Student: The target is a bacterial cyclic nucleotide-binding domain-containing protein: MNFIWSNIFRDKKDAEDNTLELLRKVPIFAELKKRELSEFQRISHSRSYEKSETIFWEGEPGVGMYIIQSGRVQITQKCDEHSTGNILAELKNGDFFGELALLDDSPRSACAIAAEPTKVIGIFRPDLLSLFDRKPHLAISVLFKLADMIGNRLKATNQELKKLQEKLNTGKTS

The starting nanobody, numbered sequentially like the target, is: QVQLVESGGGLVQAEGSLRLSCLVSGDVSNLYNMGWYRQAPGKQREFVARIYYGGRKSYADSVRGRFTISKDNSKKTLYLQMGSLQPEDTAVYYCRLGEFRDYWGQGTQVTVSS

Predicted complex (target, then binder):
Amino acid sequence: MNFIWSNIFRDKKDAEDNTLELLRKVPIFAELKKRELSEFQRISHSRSYEKSETIFWEGEPGVGMYIIQSGRVQITQKCDEHSTGNILAELKNGDFFGELALLDDSPRSACAIAAEPTKVIGIFRPDLLSLFDRKPHLAISVLFKLADMIGNRLKATNQELKKLQEKLNTGKTS
Amino acid sequence: QVQLVESGGGLVQAEGSLRLSCLVSGDVSNLYNMGWYRQAPGKQREFVARIYYGGRKSYADSVRGRFTISKDNSKKTLYLQMGSLQPEDTAVYYCRLGEFRDYWGQGTQVTVSS
């Protein structure tokens, strides 16, 4: 099977689409053993999206998470049938999105749109929960890493808040 | 087991219209997260239109305003109404179902003569 990207002759490692290797690069899975990664591989599904295809809309049910194997995904808000909305982030190979499905099935907080032909690995929330029920030690490892990621985001947000507060103090000039 | 069967393709002159149907069989209670894709000879498959969980629809820029996707849950059928057809619309059209479980039909040929 031949995959052709925008740079069509970039070496794709010639059809070694190794889900395990992709999963190892995702931070919440990075410290899992090979057997544990194989459990995720068994519940993962490959899916492709074409250029301009919306993967999910803001407000839709959070049914699972995605890991980008190849391509580019824009995360946007206030999107509708006539507008892509405001671009919040642009994600590429190895990035992931929709990961809040690990917590609950709350509505999607943003739209995800394929900016070019994109291939993903999808993990469906019910399959993930079933795996966690069977392997609670695995669940603890993944959730601990997710908590670490949330903590790092909180630290980054606090730094931005401090930076904005400093700008406000300078703008007040005494 | 889920199967998708497309129909309604054929030969049509430019500026003509066609309506494609995709009959879904199997244990499917809802026709959301379904779409139409097409592949012209020698080209990569491209997205055409999709219906999402909330009932929202999206279209490729090349077909926006000319094509309309719709569904009938009681008949388990997805539709693509194609208007103002041009020779560039010539392709095999495929129906697709699912977000993670990925089901495809066999395709139906649409040929638009100039």

Tutor: Every structure and binding outcome here is predicted, and none is measured.

Student: What comes of phenylalanine in place of the binder's Arg56 and tyrosine in place of Arg96?

Tutor: A predicted loss. In CDR2, Phe56 keeps contact with target Trp57 and adds Glu81. In CDR3, Tyr96 escapes the like charge of target Arg47 but gives up a hydrogen bond to Ser48's backbone, and the binder shifts. The start remains the running best.

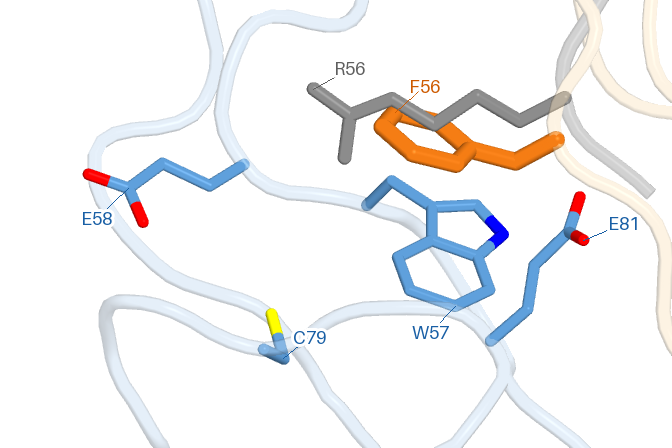
Phenylalanine replacing Arg56 near target Trp57 and Glu81, with the old side chain gray, the new orange and the target blue. In every panel, a dashed line is a polar contact in that particular model; the discussion ignores those that don't recur across predictions.

Student: And aspartate in place of both Asn33 and Ser58, with glutamate in place of Asp102?

Tutor: That scores below the start, with no reliable placement. Binder Asn33 in CDR1 and Ser58 in CDR2 had no steady contacts, and Asp102 only grazed target Ser46 and Arg47, so lost contacts explain little.

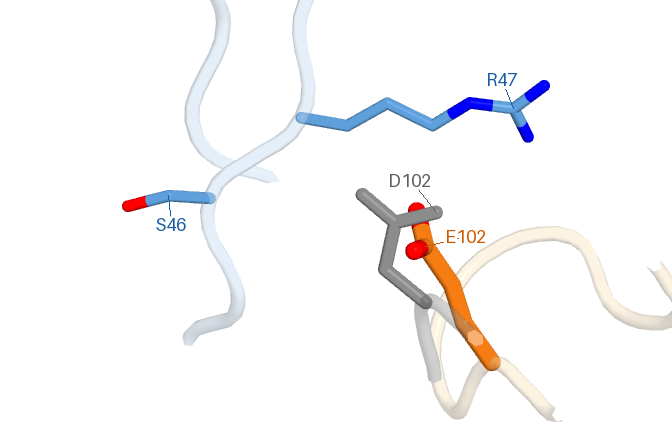
Glutamate replacing Asp102 near target Ser46 and Arg47.

Student: Next, glycine in place of Tyr52, tyrosine in place of Arg56 and alanine in place of Glu99?

Tutor: A large predicted loss, and the pose is uncertain. Binder Tyr52 lay against target Thr54, Trp57 and Glu60, while Glu99 touched Val63 and hydrogen-bonded to Tyr66. Shrinking both may remove too much support from CDR2 and CDR3.

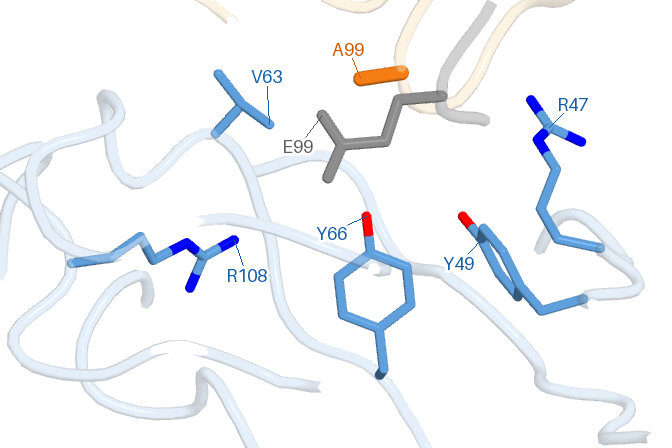
Alanine replacing Glu99 near target Arg47, Val63 and Tyr66.

Student: What about asparagine in place of Tyr52 and serine in place of Arg56?

Tutor: The pair scores far below the start, without a dependable pose. Both original side chains leaned on target Trp57, and smaller ones may cover its ring too poorly in this setting.

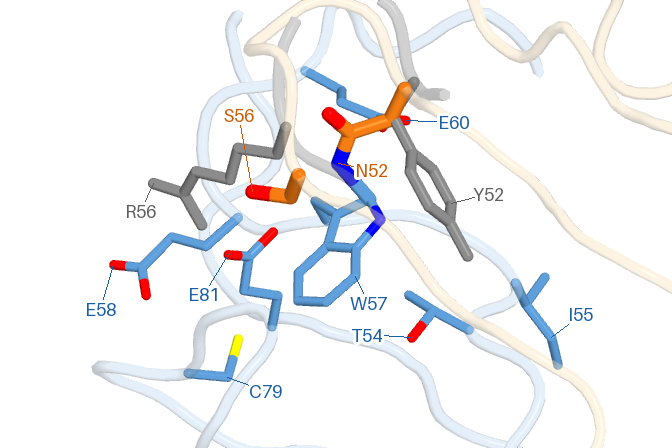
Asparagine replacing Tyr52 and serine replacing Arg56 near target Thr54, Trp57 and Glu60.

Student: How do glutamine in place of Asn33 and histidine in place of Arg101 fare?

Tutor: They bring a predicted gain and become the running best. Neither position had a steady contact before. Now the longer Gln33 hydrogen-bonds to the backbone of target Ile55, and His101 in CDR3 rests against target His45 and Phe124. Either could be responsible.

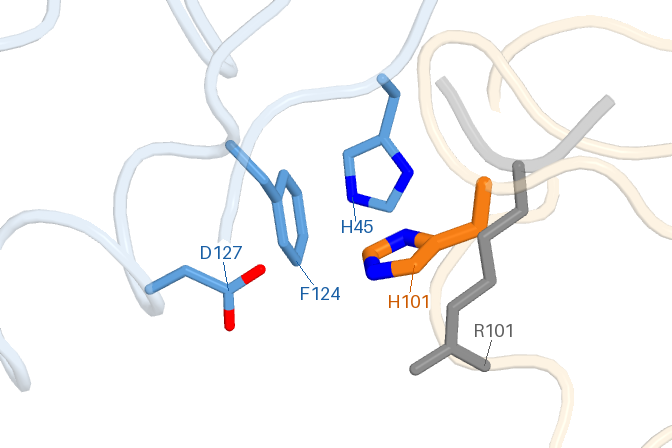
Histidine replacing Arg101 near target His45 and Phe124.

Student: Then lysine in place of Arg50, phenylalanine in place of Tyr59 and isoleucine in place of Phe100?

Tutor: This scores above the running best and takes over. In CDR2, Lys50 preserves the salt bridge to target Glu53, bonds to Thr54's backbone and no longer crowds Arg47's positive charge. Binder Phe59 has no steady contact. As the pose shifts, Ile100 trades a broad patch around target Val63 and Tyr66 for a compact hydrophobic fit against Phe124 and Pro126.

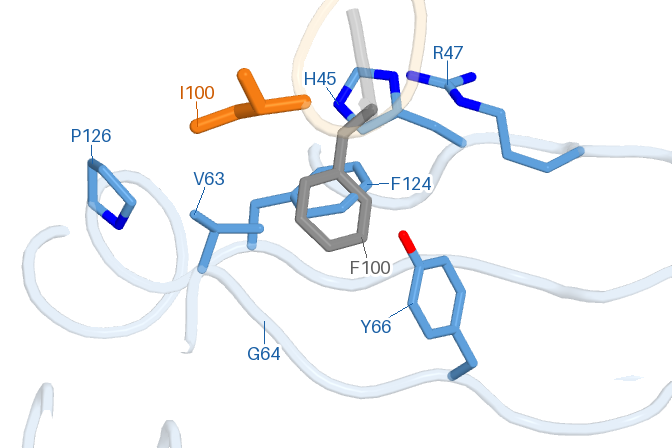
Isoleucine replacing Phe100 near target Val63, Tyr66, Phe124 and Pro126.

Student: What follows from leucine in place of Tyr52 and methionine in place of Arg56?

Tutor: A predicted loss. Both still touch target Trp57, but the hydrogen bonds from binder position 52 to Thr54's backbone and from 56 to Cys79's backbone disappear. Nonpolar contact alone may not compensate.

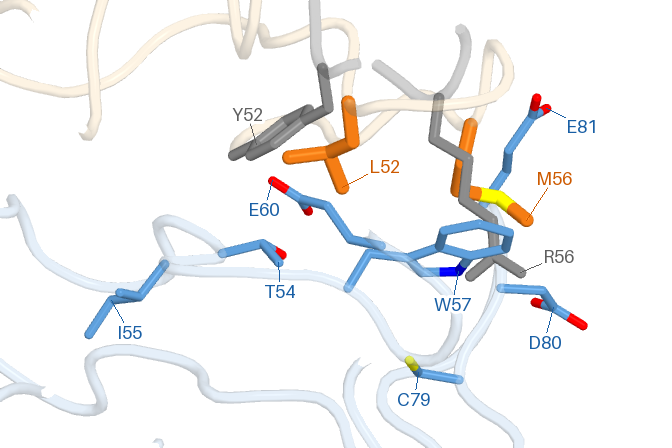
Leucine replacing Tyr52 and methionine replacing Arg56 near target Thr54, Trp57 and Cys79.

Student: And tyrosine in place of Gln33, aspartate in place of Ser58 and glycine in place of His101?

Tutor: The prediction is about level, so the running best stays. Binder Asp58 gains hydrogen bonds to target Thr54 and contact with Trp57, while positions 33 and 101 lose their bonds to Ile55 and Arg47. These effects may cancel.

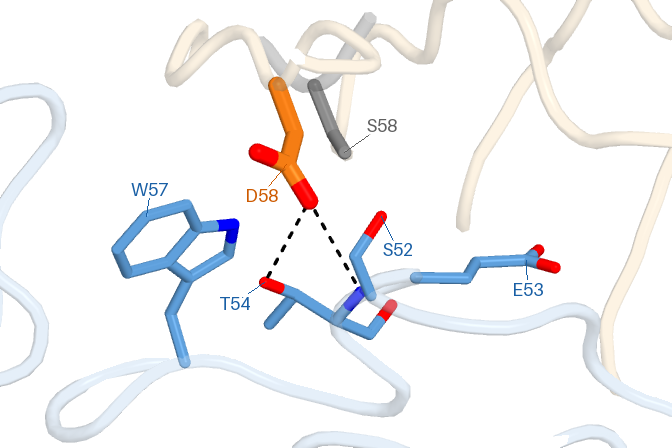
Aspartate replacing Ser58 near target Thr54 and Trp57.

Student: How about arginine in place of Tyr52, leucine in place of Arg96 and methionine in place of Ile100?

Tutor: It scores far below the running best and has no trustworthy pose. Leu96 removes a positive charge near target Arg47, but the other replacements may disturb the fit at target Trp57 and Phe124.

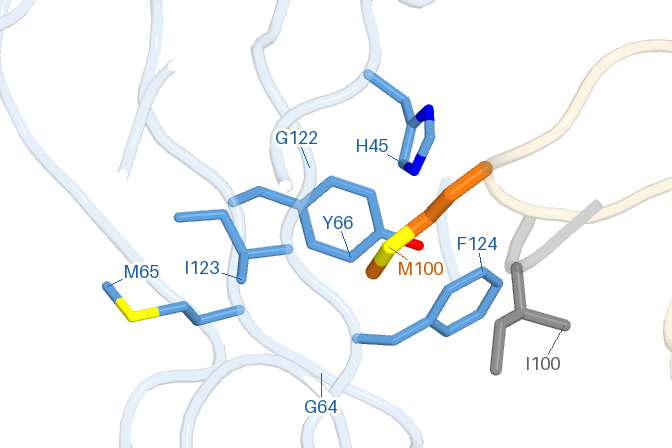
Methionine replacing Ile100 near target His45, Tyr66 and Phe124.

Student: Suppose we take asparagine in place of Tyr52, serine in place of Arg56 and phenylalanine in place of Ile100?

Tutor: The result is a predicted loss. Binder Asn52 hydrogen-bonds to target Glu60, and Ser56 still meets Trp57. But the binder shifts, Phe100 touches target Gly122 and Phe124 without Pro126, and contacts with target Pro61 and Glu81 are lost.

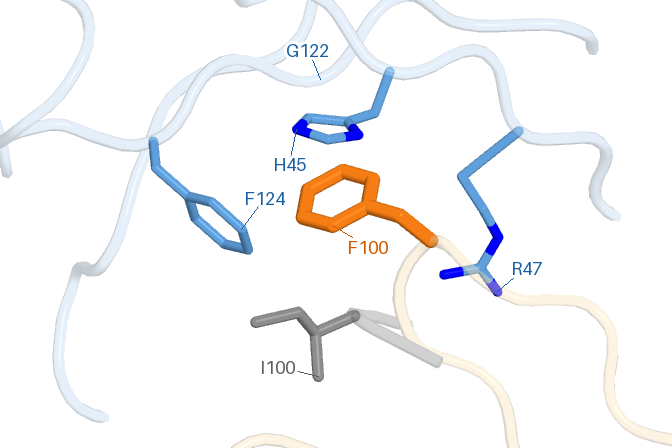
Phenylalanine replacing Ile100 near target Gly122 and Phe124, with the old binder laid onto the new pose.

Student: And just serine in place of Arg56 with phenylalanine in place of Ile100?

Tutor: A large predicted loss. Ser56 lacks arginine's bond to target Cys79, and Phe100 spreads across target Val63, Tyr66 and Phe124 but misses Pro126. Only position 52 differs from the previous round, so asparagine appears to suit this combination better than tyrosine, perhaps through its bond to target Glu60.

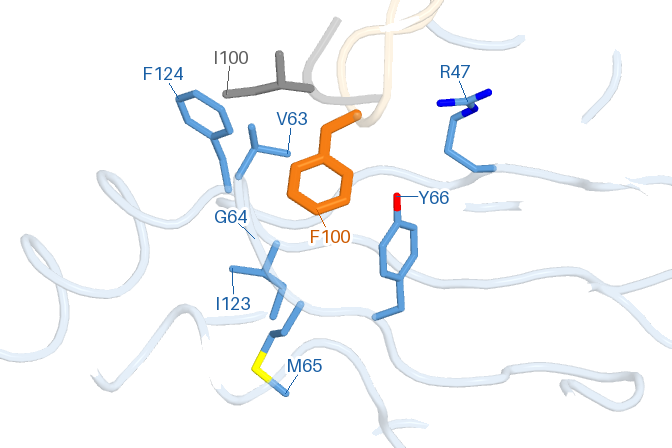
Phenylalanine replacing Ile100 near target Val63, Tyr66 and Phe124.

Student: What of asparagine in place of Tyr52, serine in place of Arg56 and isoleucine in place of Glu99?

Tutor: This scores above the running best and is carried forward. Ile99 gives up bonds to target Arg47, Tyr66 and Arg108 but offers Val63 a hydrophobic partner. In the shifted pose, binder Asn52 and Gln33 both touch target Trp57 and hydrogen-bond to Glu60, Ser56 stays against Trp57, and binder Leu31 reaches Pro61. The same CDR2 pair featured in earlier losses, so its value seems to depend on the surrounding sequence.

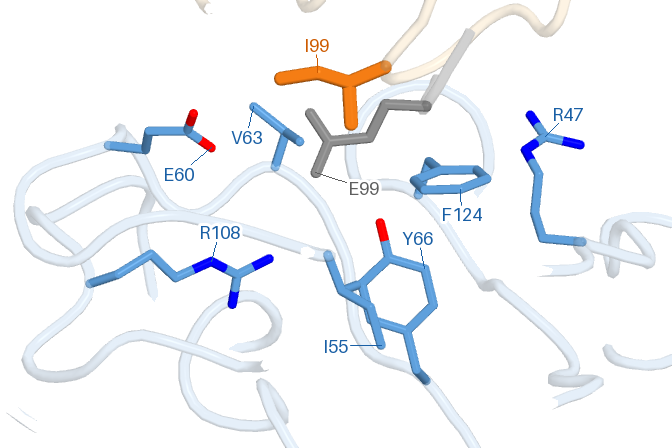
Isoleucine replacing Glu99 near target Val63, Tyr66 and Arg108.

Student: Now histidine in place of Ser56, isoleucine in place of Phe59 and phenylalanine in place of His101?

Tutor: Together they give a large predicted loss. His56 keeps target Trp57, but Ile59 hardly reaches Glu81, which Phe59 had come to rest against. Phe101 settles beside target His45 and Phe124 while binder Ile100 loses Pro126, suggesting that the new ring disturbs its neighbour.

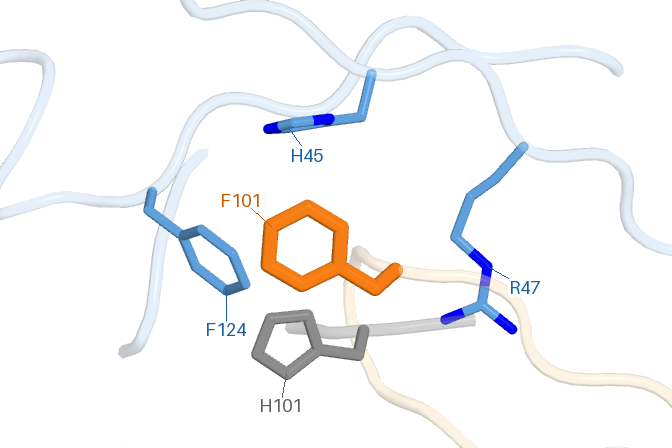
Phenylalanine replacing His101 near target His45 and Phe124.

Student: And tyrosine in place of Lys50 with methionine in place of Tyr53?

Tutor: They score far below the running best, with the placement in doubt. Tyrosine cannot reproduce Lys50's salt bridge to target Glu53, and methionine removes the CDR2 ring that lay against target Pro61. Either could matter.

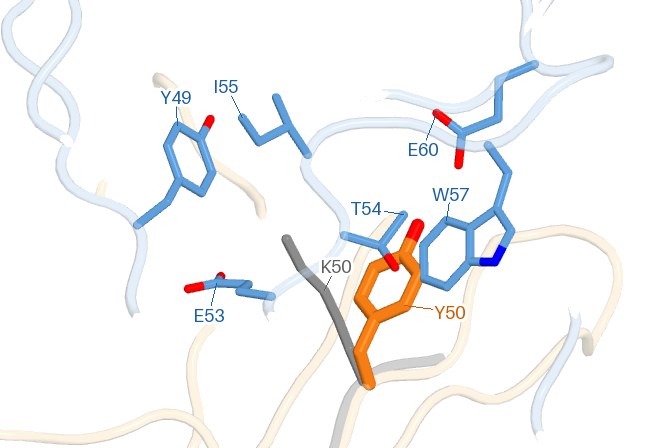
Tyrosine replacing Lys50 near target Glu53, Thr54 and Trp57, with the variant laid onto the earlier pose.

Student: What happens with tryptophan in place of Ser56, lysine in place of Phe59 and glycine in place of Ile100?

Tutor: The predicted loss is large. Trp56 extends to target Gly59 and Glu60, and Lys59 forms a salt bridge with Glu81. Yet Gly100 has no side chain to cover target Phe124 and Pro126, and its backbone bond to Arg47 is gone, which may outweigh those additions.

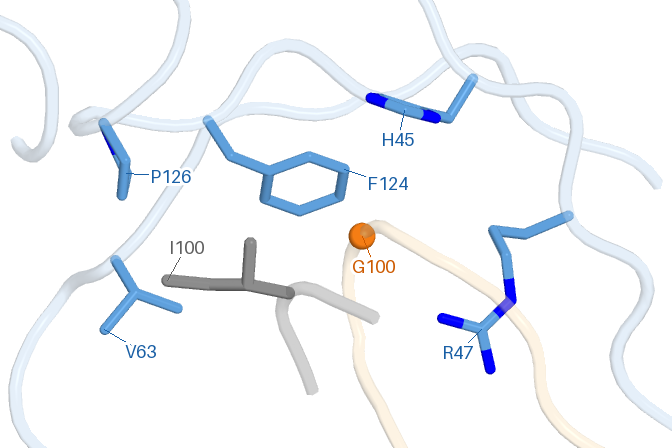
Glycine replacing Ile100 near target Arg47, Phe124 and Pro126.

Student: How do serine in place of Asn52 and arginine in place of Lys57 compare?

Tutor: They score below the running best. In CDR2, Arg57 keeps the backbone bond with target Glu81 and adds a salt bridge. However, the shorter Ser52 loses the bond to target Glu60, and binder Tyr53 leaves Pro61, plausibly the greater cost.

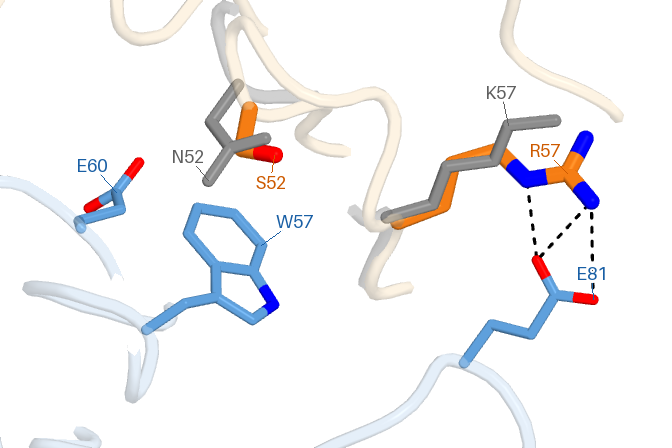
Arginine replacing Lys57 and serine replacing Asn52 near target Trp57, Glu60 and Glu81.

Student: And glutamine in place of Leu31, alanine in place of Ser58 and glycine in place of Asp102?

Tutor: A large predicted loss, with no convincing pose. The replacements remove a hydrophobic partner for target Pro61, a hydroxyl bonded to Thr54 and an acidic side chain against Arg47. Their separate costs are unknown.

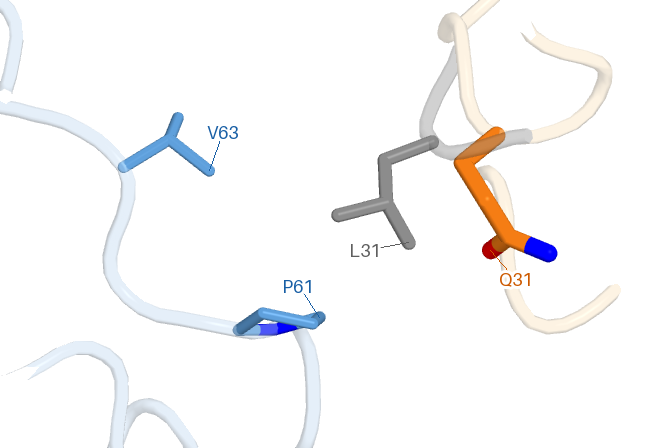
Glutamine replacing Leu31 near target Pro61 and Val63, with the variant laid onto the earlier pose.

Student: What about arginine in place of Gln33, leucine in place of Ile51 and phenylalanine in place of Tyr53?

Tutor: That scores far below the running best, and its pose is unreliable. Gln33's amide bonded to target Ile55 and Glu60, a spot where arginine may be too long. Binder Ile51 only brushed target Trp57 and Phe53 retains a ring for Pro61, but neither is cleared of blame.

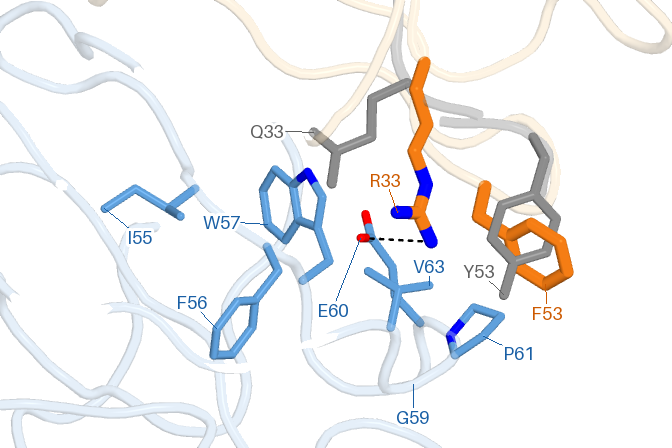
Arginine replacing Gln33 and phenylalanine replacing Tyr53 near target Ile55, Trp57, Glu60 and Pro61.

Student: Which design is best overall?

Tutor: The one from round twelve, which scores far above the start and has a confidently predicted interface. It carries Gln33, Lys50, Asn52, Ser56, Phe59, Ile99, Ile100 and His101: QVQLVESGGGLVQAEGSLRLSCLVSGDVSNLYQMGWYRQAPGKQREFVAKINYGGSKSFADSVRGRFTISKDNSKKTLYLQMGSLQPEDTAVYYCRLGIIHDYWGQGTQVTVSS

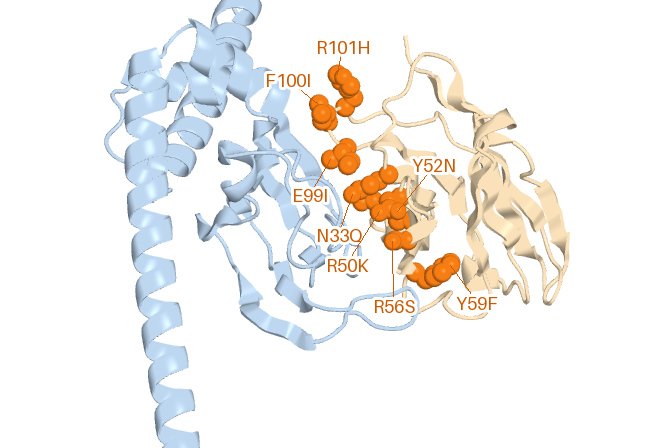
The final complex, target pale blue and binder pale orange, with side chains that differ from the start as orange spheres.

Student: So what does this target want from a binder?

Tutor: The predictions favor neutral amides at binder positions 33 and 52, touching target Trp57 and bonding to Glu60, with small serines at 56 and 58 nearby. Target Glu53 suits a positive partner, supplied by binder Lys50 and Arg96, while the binder's framework Tyr37, Arg45 and Phe47 meet target Glu50. Nonpolar surfaces carry the other side: binder Leu31 and Tyr53 against target Pro61, Ile99 against Val63, and Ile100 against Phe124 and Pro126.

They disfavor combinations that strip the charge from binder position 50, exchange Ile100 for phenylalanine, methionine or glycine, or add a salt bridge to target Glu81 while sacrificing existing contacts. Since the replacements come in groups, these preferences are inferences about residues working together.